# Editing a minibinder against a dinitrogenase iron-molybdenum cofactor biosynthesis domain-containing protein

Target sequence: MKIAIASDDGKNISQHFGRAPYYIVYTIDNDKVTAREVRDKVGHHTFLNEHGNEPHSCHGGHGADAASQNKHKSMLSAAGDCQVIVAGHMGGGAYRSMVDKDIEPVLTDIKDPDEVVKAMIEGRLENLMDRLH

Starting binder: QSFFAEAARSGLDFILEMLLRLYRRLARRAAEVGDADPERRRRLERRAERYARQIERYLRALQ

Backbone model:
Amino acid sequence: MKIAIASDDGKNISQHFGRAPYYIVYTIDNDKVTAREVRDKVGHHTFLNEHGNEPHSCHGGHGADAASQNKHKSMLSAAGDCQVIVAGHMGGGAYRSMVDKDIEPVLTDIKDPDEVVKAMIEGRLENLMDRLH
Amino acid sequence: QSFFAEAARSGLDFILEMLLRLYRRLARRAAEVGDADPERRRRLERRAERYARQIERYLRALQ
């Protein structure tokens, strides 16, 4: 099983899934961590124009339109082999995109990736739905 | 089974829909494991049960 944890620094869990530039990926076999790596992740800033301005939001809904689905596909590409994605907060569009792909999105107030993984292995990791935005 | 019927009658909101889908997937994975790995099956069942309790609490909060 592989767990991807969104991270701003490659060390701690990000509070902003969409902006996070990294995944910390744990490989778990027989309830033991057997590997840990950091991967580059596509973030919201990848969709800025060449002058650094954010594209304005002309879109509505929960991110179900084609442009939003392509953005979420790009954000998820580096974690395509993972069964779980963890962050501190996440937008509903990204959350739905993960569930649509049979990826379990988990929102947590735990800061330490090692503690998240331990809680997941022990079957005690909570999914805090009030961290959707 | 009663959770799914309750959700359908309540008119699904986003959080409830996501929790139901997460629950169903874990329950299906536990059934696929079956007796081949009883400890893994039990862990998947506990995770699914956590979502089931969360769904139950969420439905009560909507009333």

All structures and binding effects here are computed, and would take experiments to confirm.

1. D13L replaces an aspartate in the binder's first helix that has no lasting contact with the target. The edit is predicted to be helpful, and this mutant becomes the current lead. Leucine makes no contact either, so the gain may come from its greater tendency to form a helix.

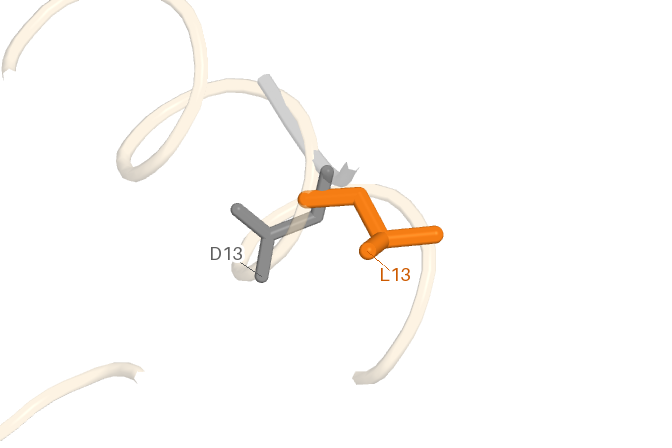
D13L, with no target residue near enough to draw; close-ups show old side chains in gray, new ones in orange and target residues in blue. Dashes in these pictures mark polar contacts in a single prediction; the text follows the consensus of the predictions, so the two can differ.

2. R21V/R47K/Y51R spans both binder helices. Arg21 pairs with the target's Asp100, Arg47 with its Glu104, and Tyr51 hydrogen-bonds to its Glu104 and Asn127. Predicted binding is far weaker, and the mutant cannot be placed reliably. Disturbing several polar anchors together is a plausible cause.

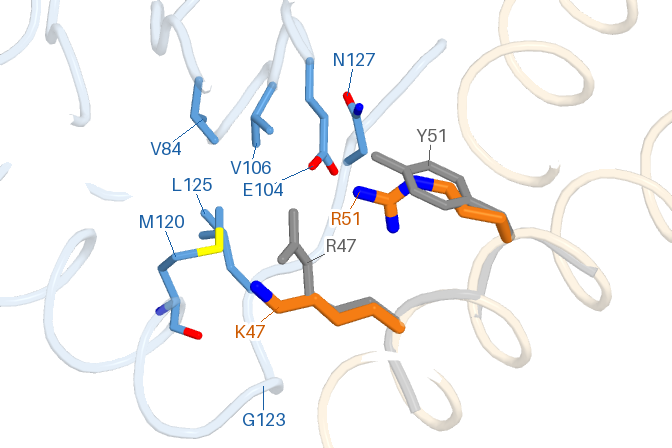
Y51R and R47K laid onto the earlier pose, near target Glu104, Met120 and Asn127.

3. L26N changes a first-helix leucine that only grazes the target's Glu104. It is predicted to be harmless, with no gain to carry forward. Asparagine hydrogen-bonds to Glu104, which may only repay the cost of shedding water.

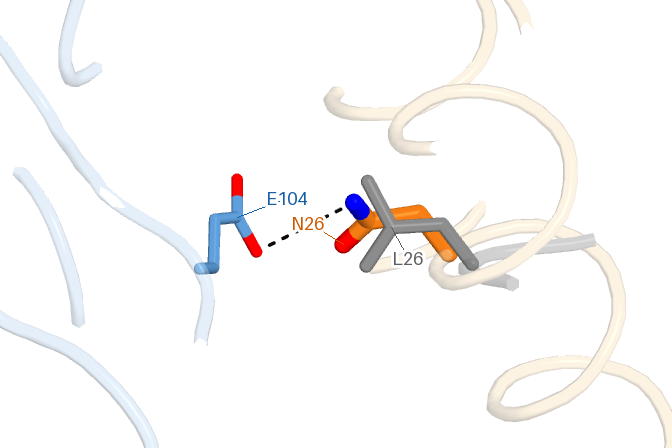
L26N beside target Glu104.

4. E17Q/L19N/L26Q edits the first helix, where Glu17 forms a salt bridge with target Arg96, Leu19 rests against target Met129, and Leu26 brushes target Glu104. This mutant is predicted to bind much more weakly. Gln26 hydrogen-bonds to Glu104, but the other new residues hardly reach their partners. Losing both a charge pair and a greasy contact probably outweighs the new bond.

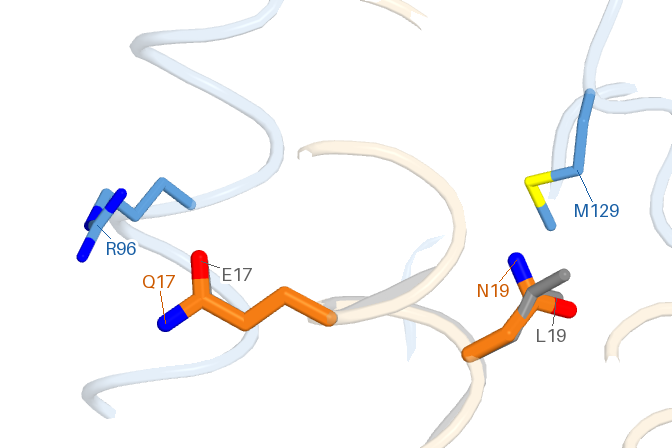
L19N and E17Q with target Met129 and Arg96.

5. E17Q/L26N/R43F combines two earlier edits with one at second-helix Arg43, which pairs with the target's Asp31. The mutant is inferior by the score. Asn26 bonds to target Glu104 and Phe43 meets target Met120, but the salt bridges to Arg96 and Asp31 are gone. Since L26N alone is neutral, suspicion falls on the other two edits.

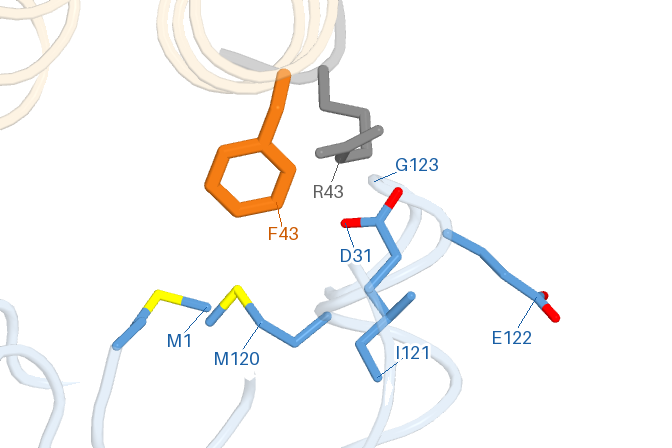
R43F near target Asp31, Met120 and Ile121.

6. E39N removes a second-helix charge that has no steady partner on the target. Predicted binding is essentially unchanged, and the current lead stays. Asparagine finds no partner either.

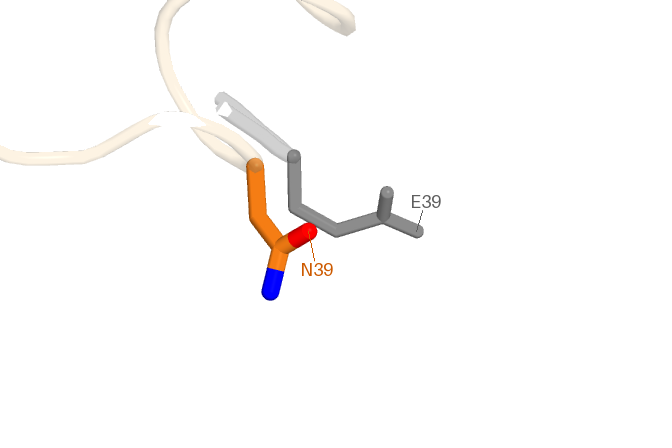
E39N, with no target residue close enough to show.

7. I15M/R21S/R25Y alters the first helix. Ile15 touches target Met129, Arg21 lies against target Val99 and pairs with Asp100, and Arg25 pairs with target Asp102. The combination is predicted to be harmful. Met15 keeps its contact and Tyr25 still hydrogen-bonds to the Asp102 backbone, but Ser21 scarcely reaches Val99. Both salt bridges vanish, a likely cost even though binder Arg28 picks up Asp102.

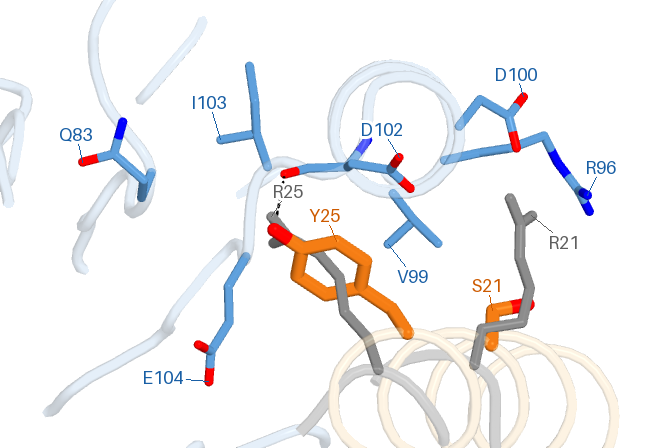
R25Y and R21S facing target Val99, Asp100 and Asp102.

8. Y51W enlarges the second-helix tyrosine that nestles against, and hydrogen-bonds to, the target's Glu104 and Asn127. Predicted binding is much weaker. Tryptophan keeps the Glu104 bond and reaches target Val106, but loses the Asn127 bond. Binder Leu19 and Leu22 also lose their respective contacts with target Met129 and Tyr95, suggesting that the bigger ring unsettles the surrounding fit.

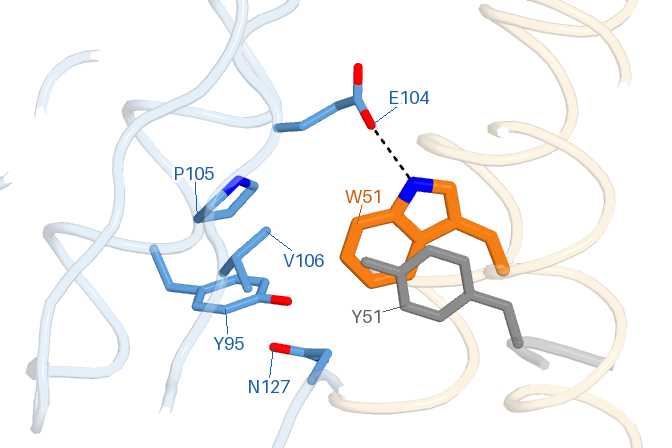
Y51W among target Glu104, Val106 and Asn127.

9. F14G/L26K/Y58M changes Phe14, which lies against the target's Gly92, Arg96 and Leu132, along with Leu26 and Tyr58, which only skim the target. The mutant is far inferior by the score and has no dependable pose. Glycine removes a broad contact and tends to loosen helices, making F14G the likeliest culprit, though it is not tested alone.

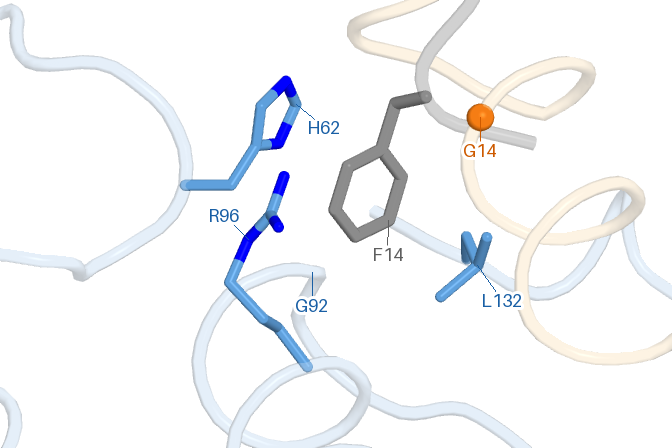
F14G laid onto the earlier pose, near target Gly92, Arg96 and Leu132.

10. V33I adds a methyl group to a first-helix residue outside the interface. The edit is predicted to be harmless but is not kept. Isoleucine likewise stays clear of the target.

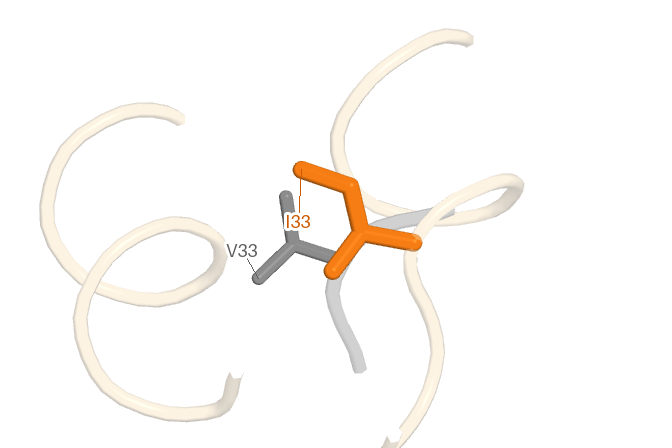
V33I, with no target residue within drawing range.

11. M18Y replaces a first-helix methionine tucked against the target's Tyr95, Arg96 and Val99. The edit is predicted to be very harmful, leaving no trustworthy pose. This spot probably accommodates a slim, flexible chain better than a rigid ring with a polar tip.

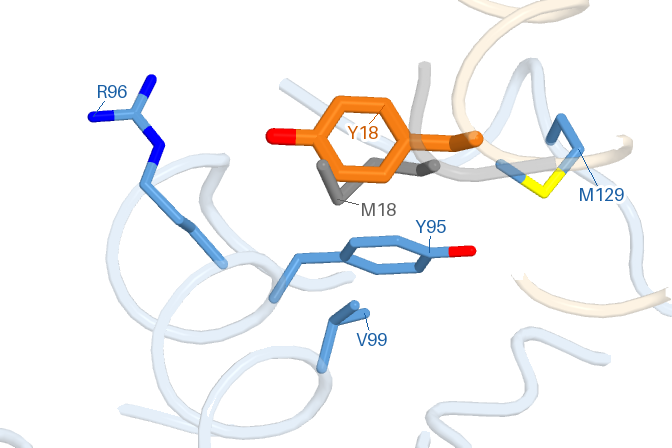
M18Y with target Tyr95, Arg96, Val99 and Met129.

12. R21K swaps the arginine that touches target Val99 and pairs with Asp100, close to the target's like-charged Arg96. Predicted binding is about the same, so the current lead stands. Lysine reproduces these contacts, suggesting that a long chain with a positive tip is enough.

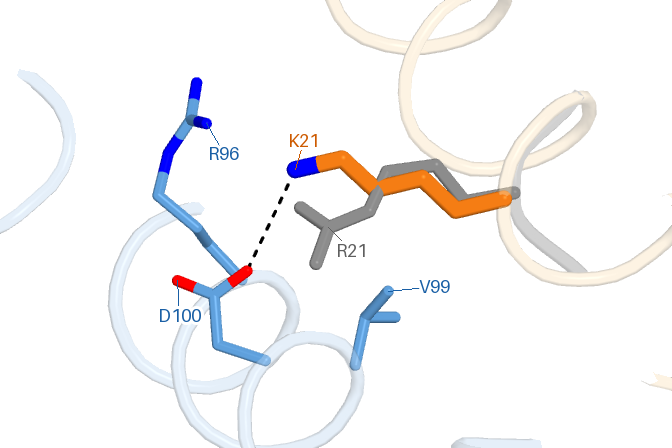
R21K next to target Arg96, Val99 and Asp100.

13. R46W/R47L/Q54A edits the second helix. Arg46 grazes target Glu122 and Gly123, Arg47 engages target Glu104 and Met120, and Gln54 hydrogen-bonds to the target's Asn127 backbone. The mutant is predicted to bind far more weakly, and its position is uncertain. Leucine and alanine cannot make those side-chain bonds, a likely reason, though the bulky tryptophan may share the blame.

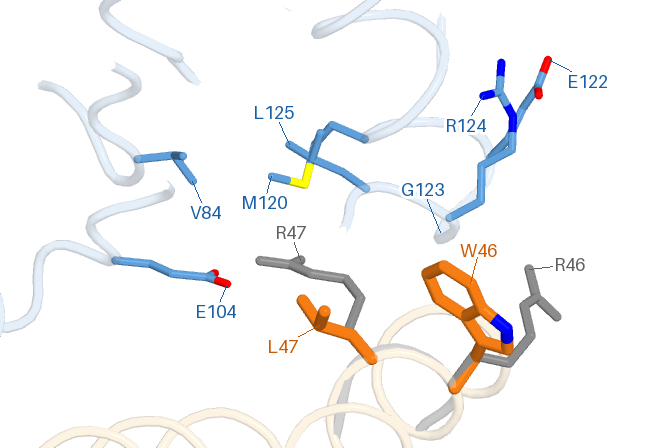
R47L and R46W laid onto the earlier pose, near target Glu104, Met120 and Glu122.

14. L19A shortens the leucine that rests against the target's Met129. Predicted binding is weaker. Alanine still touches Met129, but presumably buries less nonpolar surface, a reading that also fits the earlier mutant containing L19N.

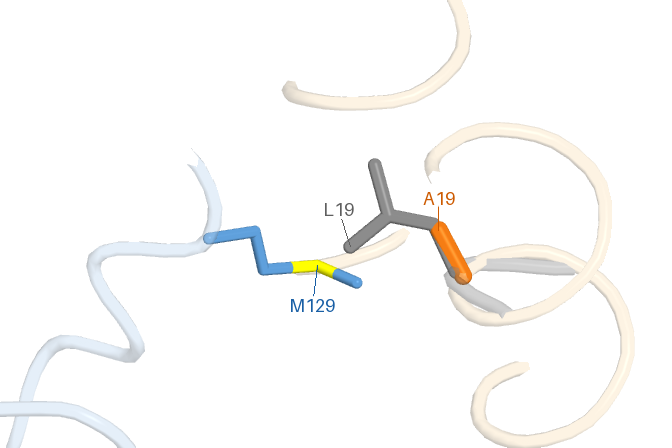
L19A beside target Met129.

15. F14Y/L19F/R46D changes the binder's contacts with target Gly92, Arg96 and Leu132 (Phe14) and Met129 (Leu19), plus Arg46, which skims target Glu122. The set is predicted to be strongly harmful, and no convincing pose emerges. The larger side chains may crowd the interface, or aspartate may repel Glu122; the effects cannot be separated.

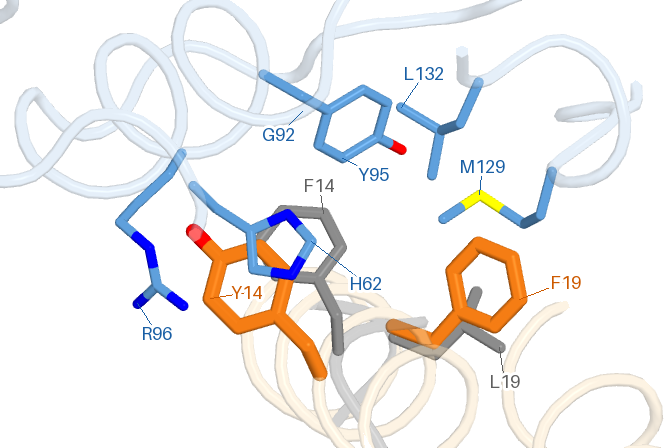
F14Y and L19F laid onto the earlier pose, near target Gly92, Met129 and Leu132.

16. R43W/R47H/R50D replaces second-helix arginines that pair with the target's Asp31, Glu104 and Glu126, respectively. Together the edits are predicted to be harmless, and the current lead remains. Trp43 lies against target Met120 and hydrogen-bonds to the backbone there and at Ile121, His47 hydrogen-bonds to Glu104, and Asp50 makes little contact. The new bonds and packing seem to offset the lost salt bridges.

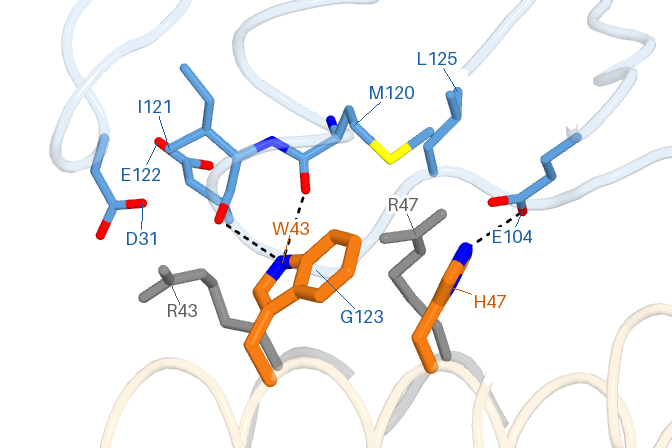
R47H and R43W with target Glu104, Met120 and Ile121.

17. R25M/L26N/R46K changes Arg25, which bonds to the side chain and backbone of target Asp102, Leu26, which brushes target Glu104, and Arg46, at the interface's edge. The mutant is predicted to bind more tightly and becomes the current lead. Met25 stretches across target Val99, Asp102, Ile103 and Glu104, while binder Arg28 takes over the Asp102 salt bridge. Asn26 bonds to Glu104, and Lys46 has no lasting contact. Broader packing with the charge pair preserved could explain the gain, but only L26N has been tried alone, without benefit.

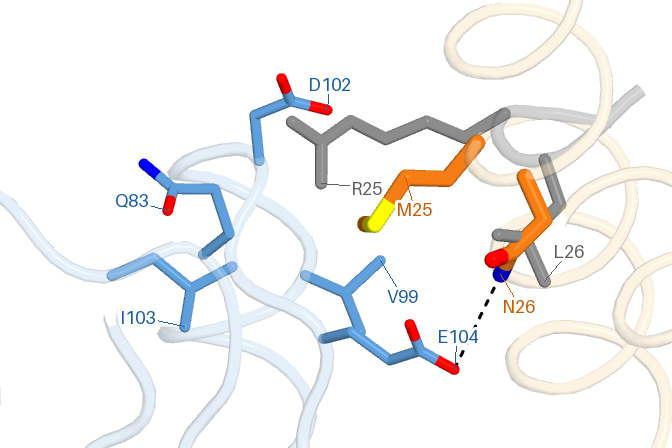
R25M and L26N against target Val99, Asp102, Ile103 and Glu104.

18. Q1M/L12I/L44H edits the binder's N-terminus and a position in each helix, none in steady contact with the target. Predicted binding hardly changes, and the edits are dropped. The new residues also stay off the interface.

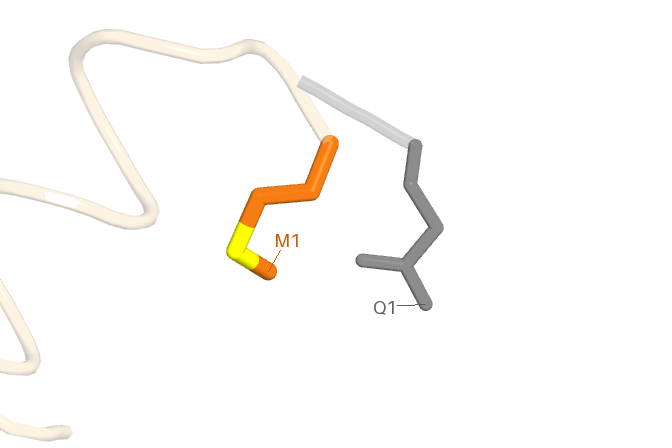
Q1M, with the old binder laid onto the new pose and no target residue near enough to draw.

The best design is mutant 17, carrying D13L/R25M/L26N/R46K. It has a confidently modelled interface and is predicted to bind more tightly than the starting binder.

Final binder: QSFFAEAARSGLLFILEMLLRLYRMNARRAAEVGDADPERRRRLEKRAERYARQIERYLRALQ

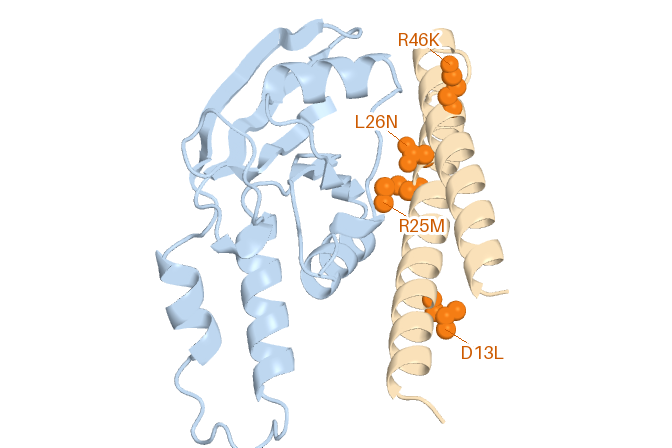
The final complex, with the target pale blue, the binder pale orange and side chains that differ from the start as orange spheres.

For this target, the predictions favor a nonpolar stripe along the binder's first helix: Phe14 against target Gly92 and Leu132, flexible Met18 and Leu22 by target Tyr95, and Ile15 and Leu19 against target Met129. Around it, they favor an acid at binder position 17 for target Arg96, arginine or lysine at 21 for target Asp100, and a positive partner for target Asp102. Methionine at 25 with asparagine at 26 fits well, though the evidence comes from a combined mutant.

On the second helix, the predictions favor Tyr51 bridging target Glu104 and Asn127, and probably a Glu104 partner at 47 and Gln54 for the Asn127 backbone. The arginines at 43, 47 and 50 can be traded when new contacts compensate. Away from the interface, leucine is preferred to aspartate at 13. The edits to avoid are tyrosine at 18, tryptophan at 51, a shortened side chain at 19 and, less certainly, changes to Phe14 or the removal of polar anchors with nothing to replace them.